# A nanobody against a RidA family protein from Rhodovibrio

The surface that this nanobody covered on its target, a RidA family protein from Rhodovibrio, was built from helices and their adjoining loops. It mixed small alanine and threonine side chains with a glutamine, a phenylalanine and exposed backbone. All structures and binding effects described here were computed, and none was measured in a laboratory.

Target sequence: MERLRDPELDTGTTPLSHAVIDDRYVFVSGLVVADTPAAATALGDVATETQAVMTALATLLGRLDLSLAHVVRVTAHLRDLAEMPAFDRAYAAFFPNGQYPARTCVEVARLVGDCRVEITATARRH

Starting nanobody: DVQLVESGGGLVQPGGSLRLSCAASESIFEDYVDAWYRQGPGEQRELVAVIFPDGHTLYADSVKGRFTISRDNAKNMVYLLMSNLRPEDTAVYYCNRLGSGPWGQGTQVTVSS

This is the structural model for those sequences.
Amino acid sequence: MERLRDPELDTGTTPLSHAVIDDRYVFVSGLVVADTPAAATALGDVATETQAVMTALATLLGRLDLSLAHVVRVTAHLRDLAEMPAFDRAYAAFFPNGQYPARTCVEVARLVGDCRVEITATARRH
Amino acid sequence: DVQLVESGGGLVQPGGSLRLSCAASESIFEDYVDAWYRQGPGEQRELVAVIFPDGHTLYADSVKGRFTISRDNAKNMVYLLMSNLRPEDTAVYYCNRLGSGPWGQGTQVTVSS
């Protein structure tokens, strides 16, 4: 079992691994735009946050020679479910053949860094 | 899956420019998210630039103002225009359609000091 620290994610001293990897699965910690290089330009808008977070997820999986096509489960946390149509439009662009992972999407009271979106993902390696 | 093939790498002096090309095997689609990544010697592959279907772009901080990602749907091409190159830009550059399959072989860019 391997624990990954992604060099492009800044989570400071928060007690987490960016991913945990076993023979079968990759468990990716919740991603928010505030931890990515795009924080200064994307924060505060659900569509641009989703673009940045999904890009960060794809980049992390790419380090393992995986892609978003390997994602089997997504949990999406939104600050405001009224913004879900905008979230979905940005999110769907990352699955161009319509092959979506299983997903739960809920409204939450607050997210780290005052973000509007957090995405947690599980990928299957094989 | 759409296959992407990188080209246009080479040896260049500091301060120089190169344009990398990425040929898509299938037609023009604004529904894709296309990206350039790079991997330096002994380093992990890192994101360089992304272009989204709506035309928005994202850049790594280390390349902002120097690199420009673009897409020509008529030619099925994604480009990376690299200007004011530095030795730390030396890497193998890969294009990838996010959400798609395996990585290609990439194109080597070497910036000699």

Residues are numbered sequentially along each chain, without an antibody numbering scheme. CDR1, CDR2 and CDR3 are the nanobody's variable loops.

In the starting model, binder Tyr32 and Val33 in CDR1 lay over the target's Ala93–Pro96 stretch. In CDR2, Phe52 spanned target Gln51 and Phe94, Pro53 met target Ala93, and Asp54 hydrogen-bonded to target Gln51. In CDR3, Leu98 rested against target Thr55, Ala58 and Phe94. The binder's framework also made contact, including a hydrogen bond from Tyr37 to target Thr59.

Each round edited the reference, meaning the best design up to that point, and was judged against it.

## Round 1: Ile28→Asn + Ser100→Tyr

With Ile28→Asn + Ser100→Tyr, the modelled interface improved, and the variant became the reference. In CDR3, Ser100 had offered a backbone hydrogen bond to target Ser67. Tyrosine instead lay against target Leu68, Ala69 and Pro96 and hydrogen-bonded to the backbone of target Ala69 and Phe94, a setting suited to a ring with a polar tip. Position 28 in CDR1 had no lasting contact before or after.

The pose also shifted. Binder His56 reached target Thr48, Tyr37 left target Thr59, and Glu46 moved away from the like charge of target Glu8. Tyrosine was the likelier contributor, although this round did not separate the edits.

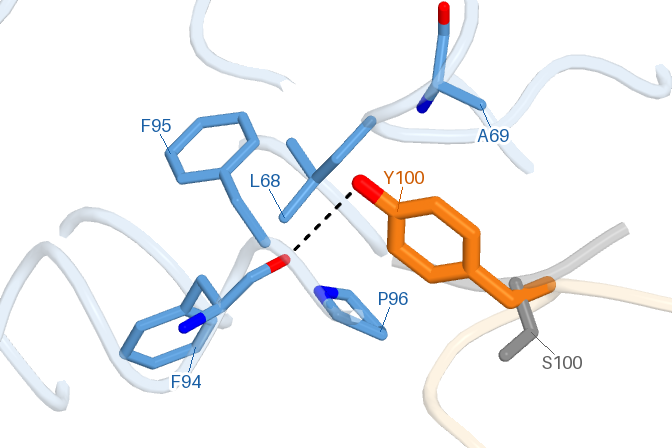
Ser100→Tyr near target Leu68, Ala69, Phe94 and Pro96, with the old side chain in gray, the new one in orange and target residues in blue. Dashes in these pictures mark polar contacts in a single prediction; the text follows the consensus of the predictions, so the two can differ.

## Round 2: Tyr32→Ile

Tyr32→Ile left predicted binding essentially unchanged and was not kept. Isoleucine preserved this CDR1 position's contact with target Pro96 and added one with target Ala93. A branched aliphatic side chain apparently served this nonpolar spot about as well as a ring.

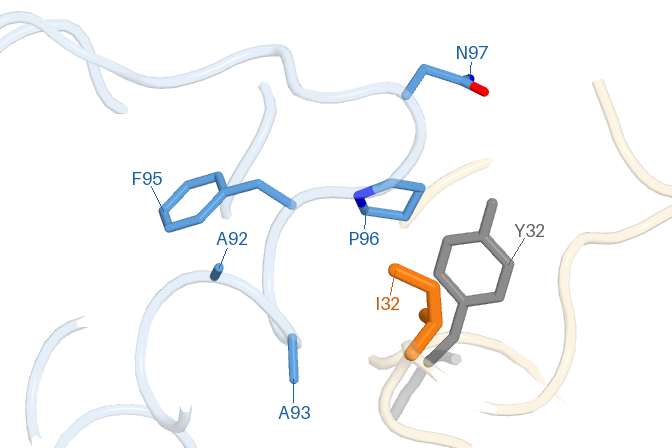
Tyr32→Ile beside target Ala93, Pro96 and Asn97.

## Round 3: Phe52→His + Asp54→His

Predicted affinity fell sharply with Phe52→His + Asp54→His. The variant could not be placed reliably on the target, so its contacts were unknown. The edits replaced the hydrophobic ring against target Gln51 and Phe94 with a more polar one and removed the carboxylate bonded to target Gln51. Either could have been responsible.

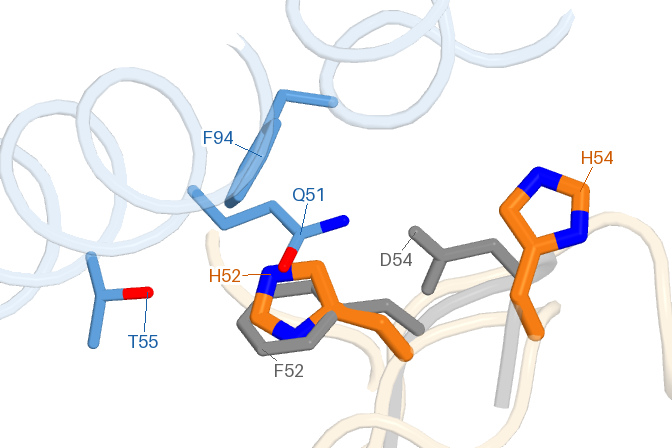
Phe52→His + Asp54→His near target Gln51, Thr55 and Phe94.

## Round 4: Leu58→Arg

Leu58→Arg had a strongly negative predicted effect. The CDR2 leucine had rested on target Thr55, whereas the arginine variant yielded no trustworthy pose. A long, charged side chain was probably difficult to accommodate against this uncharged stretch of helix.

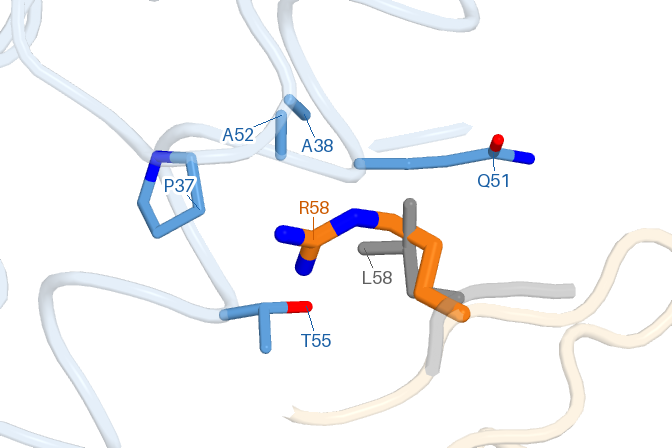
Leu58→Arg near target Gln51, Ala52 and Thr55.

## Round 5: Pro53→Leu + Tyr100→Met

The variant carrying Pro53→Leu + Tyr100→Met underperformed badly in silico. Leu53 still met target Ala93, but Met100 only grazed target Ser67, giving up the tyrosine's packing and hydrogen bonds. The pose moved, restoring framework contacts with target Thr59 and Arg63 while pulling binder Leu58 off target Thr55. Losing the tyrosine seemed the likelier cause, though removing a rigid proline from CDR2 may also have mattered.

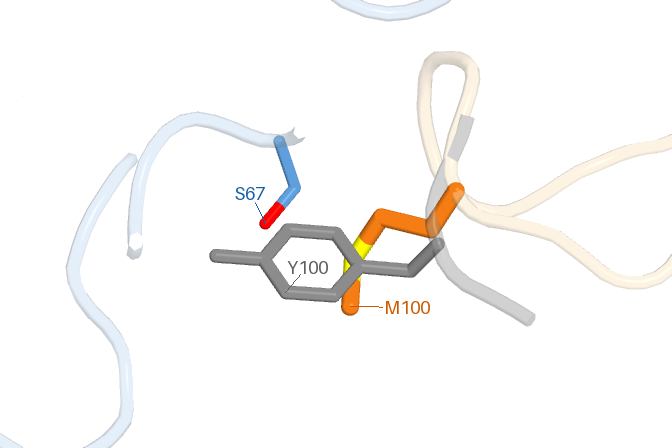
Tyr100→Met near target Ser67, with the old binder laid onto the new pose.

## Round 6: Tyr32→Trp + Phe52→Lys

After Tyr32→Trp + Phe52→Lys, predicted binding was greatly reduced, and no dependable pose emerged. Tryptophan added bulk where the binder had met target Pro96, and lysine put a charge where a ring had lain against target Phe94. Their effects could not be separated here.

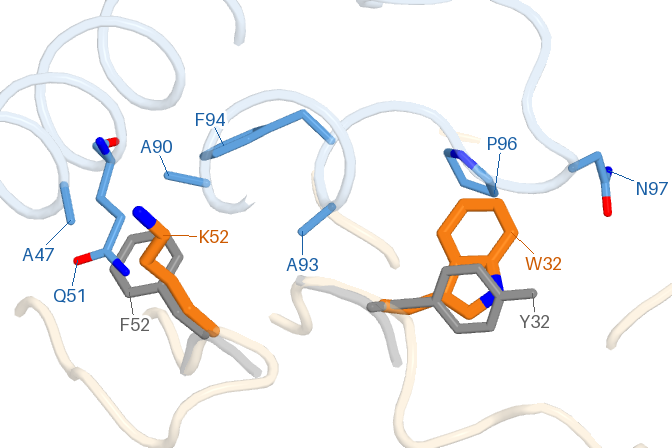
Tyr32→Trp + Phe52→Lys near target Gln51, Ala93, Phe94 and Pro96, with the variant laid onto the earlier design's pose.

## Round 7: Val33→Phe + Asp54→Ser

Val33→Phe + Asp54→Ser caused the modelled interface to deteriorate severely. Phe33 touched target Ala93 and Phe94, just as valine had, while the shorter Ser54 lost the hydrogen bond to target Gln51. Binder Pro53 and His56 came away from target Ala93 and Thr48, respectively, and binder Glu46 again approached target Glu8. The larger ring may have propped CDR2 away from the surface, or the missing bond may have loosened it.

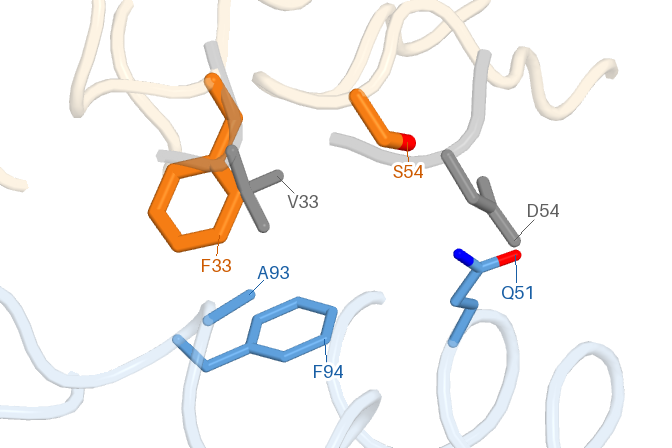
Val33→Phe + Asp54→Ser beside target Gln51, Ala93 and Phe94.

## Round 8: Gly101→Pro

Predicted affinity rose with Gly101→Pro, which was carried forward into the reference. The CDR3 glycine had no persistent contact, and proline merely brushed target Ser67. Elsewhere, binder Leu98 gained contact with target Thr55, and Tyr32 formed a hydrogen bond to the backbone of target Asn97. Because proline restricts the backbone far more than glycine does, it plausibly steadied the loop bearing Leu98 and Tyr100.

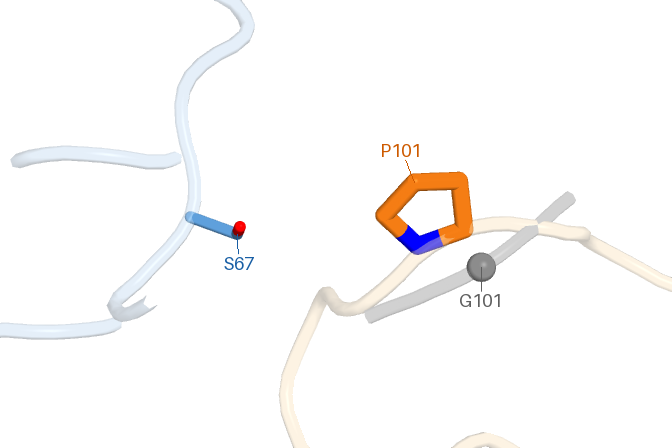
Gly101→Pro next to target Ser67.

## Round 9: Asp31→Thr

Asp31→Thr greatly reduced predicted binding. The CDR1 aspartate had only skimmed target Ala93, and threonine made no stable contact. Yet the pose shifted, costing binder His56 a hydrogen bond to target Gln51 and Leu98 its contact with target Thr55. The aspartate's own contact was too slight to explain this, so it may have helped shape the loop.

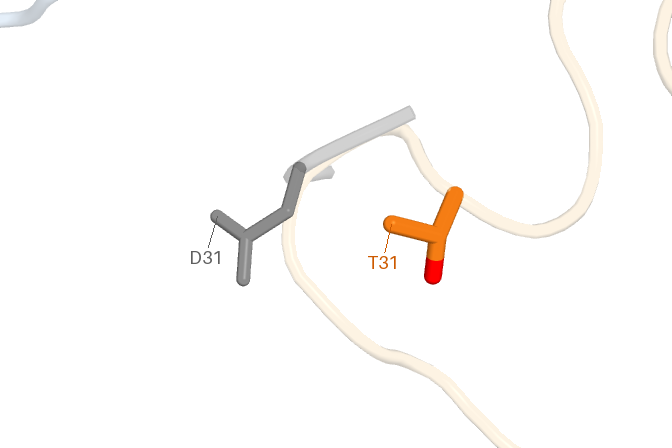
Asp31→Thr, with the old binder laid onto the new pose and no target residue close enough to be drawn.

## Round 10: Phe52→Lys

For Phe52→Lys alone, the predicted effect was strongly negative, and the model found no reliable placement. Exchanging the ring against target Gln51 and Phe94 for a flexible, charged chain probably removed central hydrophobic packing. This edit could account for the loss in round 6, which therefore said little about Trp32.

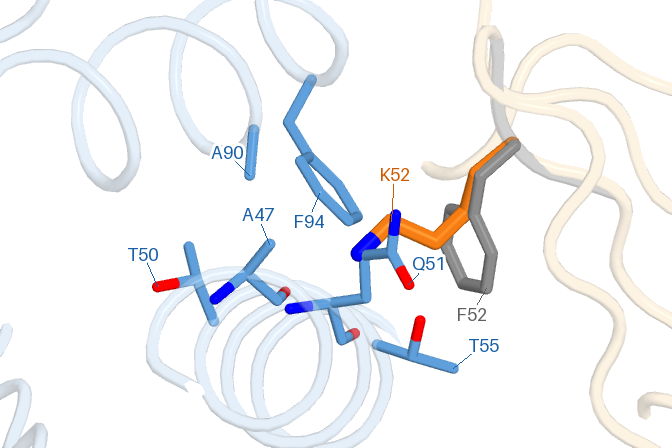
Phe52→Lys near target Gln51, Thr55 and Phe94, with the variant laid onto the earlier design's pose.

## Round 11: Tyr32→Thr + Asp34→Met

Tyr32→Thr + Asp34→Met outperformed the reference in silico and replaced it. Tyr32 had lain against target Ala93 and Pro96 and bonded to the backbone of target Asn97, whereas threonine only lightly touched target Ala93. Position 34, also in CDR1, had no sustained contact in either form, and a backbone hydrogen bond between binder Val33 and target Ala93 disappeared. The contacts did not explain the gain. Methionine may have improved packing within the nanobody, but neither edit was tested alone.

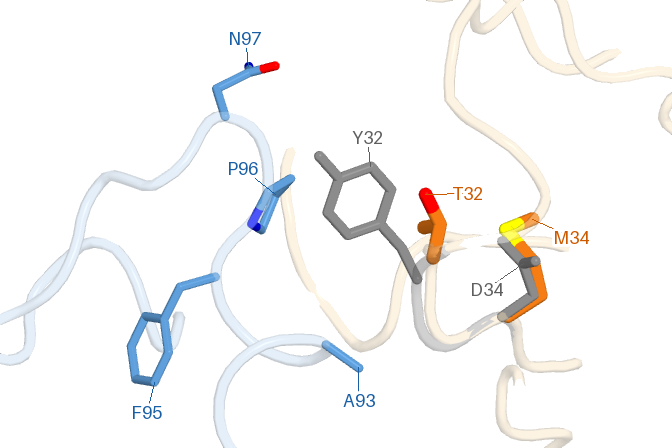
Tyr32→Thr + Asp34→Met near target Ala93, Pro96 and Asn97.

## Round 12: Phe52→Thr + Tyr100→Thr

With Phe52→Thr + Tyr100→Thr, predicted affinity fell steeply. Thr52 still reached target Gln51 but not Phe94, and Thr100 made only glancing contact with target Ser67 and Ala69. Binder Asp54 lost its bond to target Gln51, and Leu98 left target Thr55. Contacts gained by binder Val33 and Arg97, with target Ala93 and Pro96, evidently could not offset the loss of both rings.

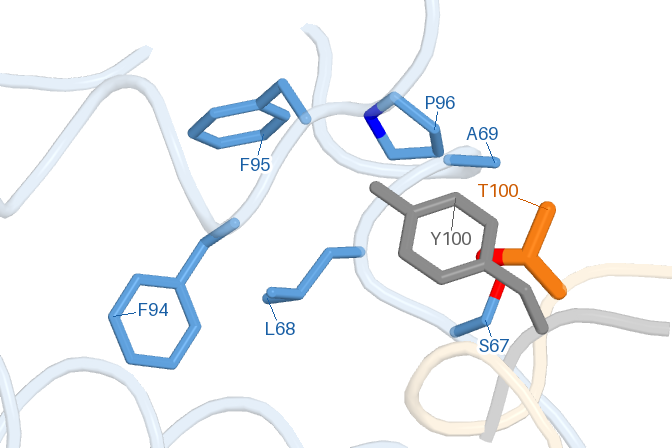
Tyr100→Thr near target Ser67, Leu68, Ala69 and Pro96.

## Round 13: Tyr100→Ser

The reversion Tyr100→Ser made the modelled interface deteriorate markedly. Serine just grazed target Ser67, replacing neither the packing against target Leu68, Ala69 and Pro96 nor the hydrogen bond to the backbone of target Phe94. This single edit isolated the tyrosine's value and supported the reading of round 1.

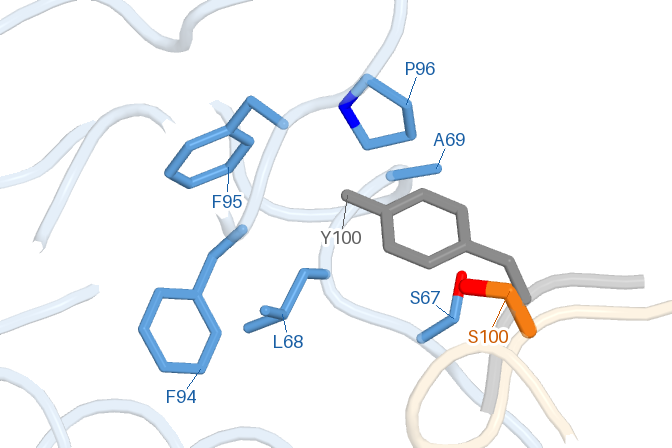
Tyr100→Ser near target Leu68, Ala69, Phe94 and Pro96.

## Round 14: Phe52→Leu + Pro53→Leu

Phe52→Leu + Pro53→Leu underperformed by a wide margin in silico. Leu52 touched target Ala93 and Phe94 but no longer Gln51. Leu53 added contacts with target Phe95 and Pro96 and a backbone hydrogen bond to target Ala93, and binder Tyr100 gained target Ser67. However, binder His56 lost its packing against target Thr48 and Gln51, and Leu58 left target Ala52. CDR2 seemed to have traded its hold on that helix for less useful contacts.

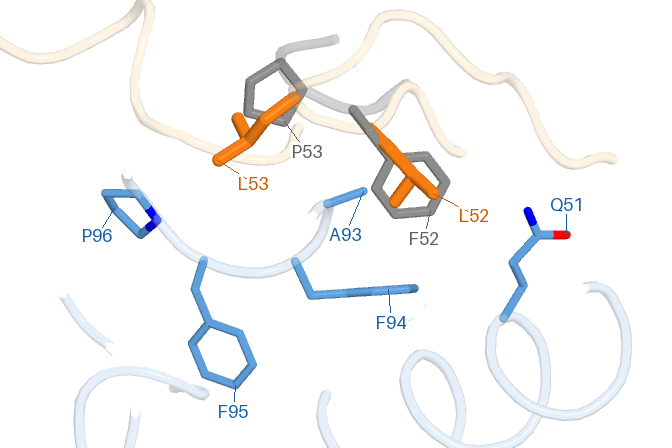
Phe52→Leu + Pro53→Leu near target Gln51, Ala93, Phe94 and Pro96, with the old binder laid onto the new pose.

## Round 15: Asn28→Ser

Predicted binding was about the same after Asn28→Ser, so the reference retained asparagine. Both small polar residues made only marginal contact with target Asn97, consistent with a tolerant position at the rim.

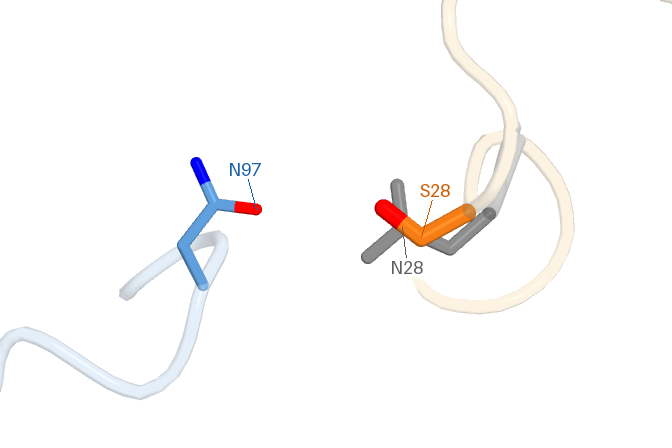
Asn28→Ser beside target Asn97.

## Round 16: Val33→Phe + Leu98→Met

Val33→Phe + Leu98→Met lowered predicted affinity substantially. Phe33 again reached no partners beyond those of valine. Met98 kept target Thr55 and Ala58 but lost Phe94, suggesting that branched leucine fitted this site better. Framework Gln44 and Lys64 gained hydrogen bonds to the backbone of target Arg63 and Pro37, respectively, without rescuing the variant. Phe33 was shared with round 7, but its own effect remained unresolved.

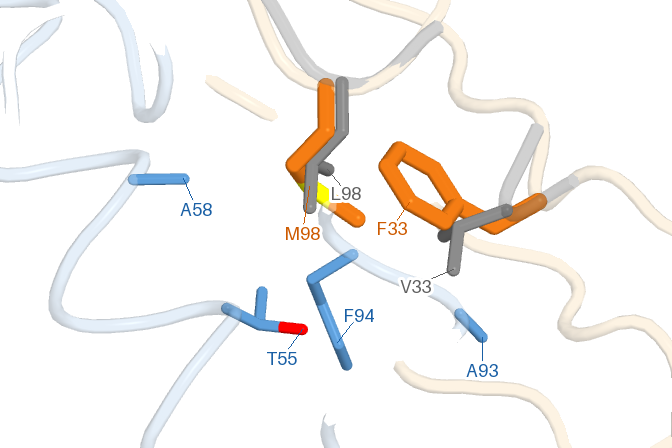
Val33→Phe + Leu98→Met near target Thr55, Ala58, Ala93 and Phe94.

## Round 17: His56→Gly + Tyr100→Asp

The predicted effect of His56→Gly + Tyr100→Asp was negative. Glycine gave up the CDR2 histidine's packing against target Thr48 and Gln51 and its hydrogen bond to the latter. Asp100 exchanged the tyrosine's contacts for a hydrogen bond to target Ser67. That bond may explain why the decline was milder than with serine alone, but the paired edit left this uncertain.

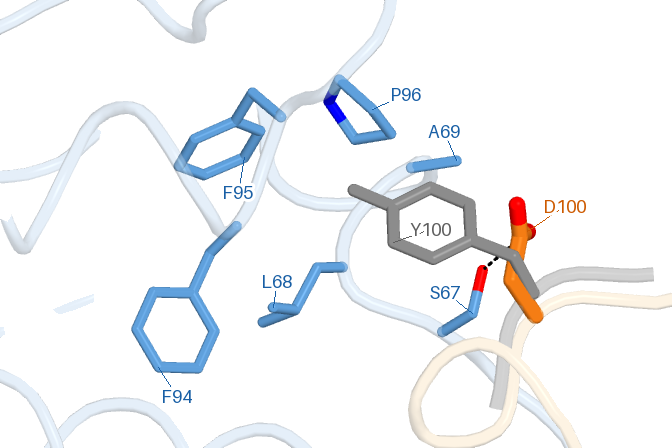
Tyr100→Asp near target Ser67, Leu68, Ala69 and Pro96.

## Round 18: Val50→Thr + Asp54→Gln

The modelled interface deteriorated considerably with Val50→Thr + Asp54→Gln. Position 50 in CDR2 brushed target Thr55 both before and after, while Gln54 stayed near target Gln51 without hydrogen-bonding to it. The short carboxylate may have had the better geometry for that amide, although a new hydroxyl at position 50 could also have been costly.

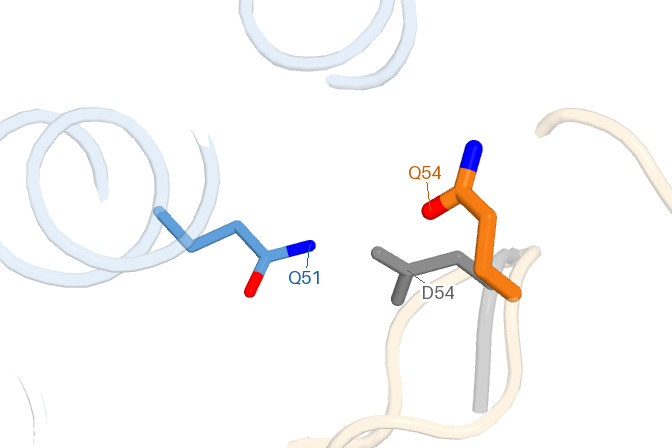
Asp54→Gln beside target Gln51.

## Round 19: Phe52→Thr

Phe52→Thr by itself reduced predicted binding sharply. Threonine kept contact with target Gln51 but lost Phe94. As in round 12, binder Val33 regained its backbone bond to target Ala93, while Asp54 lost its bond to target Gln51 and Leu98 left target Thr55. The phenylalanine thus appeared to position its neighbors as well as supply its own packing.

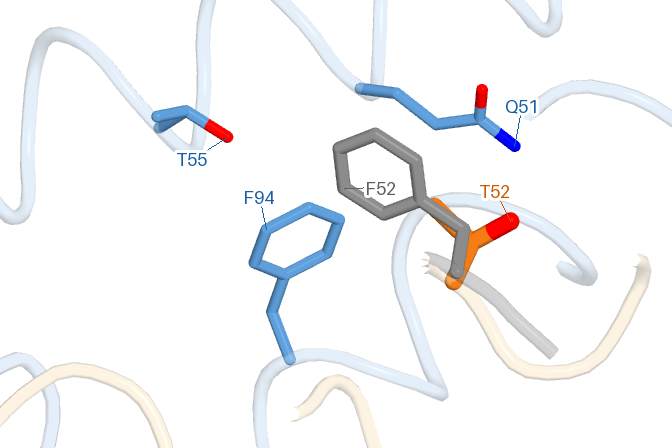
Phe52→Thr near target Gln51, Thr55 and Phe94.

## The final design and what the target wants

The best design was the reference established in round 11, carrying Ile28→Asn + Tyr32→Thr + Asp34→Met + Ser100→Tyr + Gly101→Pro. It far outperformed the starting nanobody in silico, and its interface was predicted with confidence.

Final nanobody: DVQLVESGGGLVQPGGSLRLSCAASESNFEDTVMAWYRQGPGEQRELVAVIFPDGHTLYADSVKGRFTISRDNAKNMVYLLMSNLRPEDTAVYYCNRLGYPPWGQGTQVTVSS

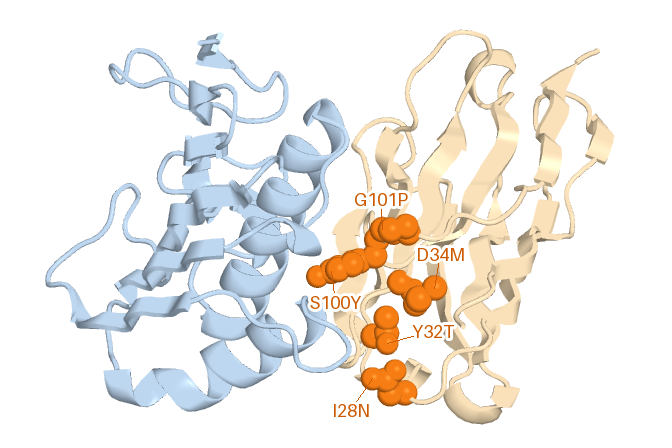
The whole final complex, with the target in pale blue, the binder in pale orange and side chains that differ from the start as orange spheres.

The predictions favored aromatic residues at binder positions 52 and 100. Phenylalanine at 52 bridged target Gln51 and Phe94. Tyrosine at 100 covered target Leu68, Ala69 and Pro96 while hydrogen-bonding to the backbone of target Phe94, with Pro101 probably steadying its loop.

Around these, the models favored compact nonpolar side chains: binder Val33 and Pro53 at target Ala93, Leu58 at target Ala52 and Thr55, and Leu98 at target Thr55, Ala58 and Phe94. Binder Asp54 and His56 supplied hydrogen bonds to target Gln51. Apart from Leu58, the evidence for these residues came from paired edits and was less certain. Binder positions 28 and 32 tolerated some variation.

The predictions argued against lysine or threonine at binder position 52, arginine at 58, serine at 100 and threonine at 31. Extra contacts at the edges did not compensate for disturbing the central packing or the hydrogen bonds to target Gln51.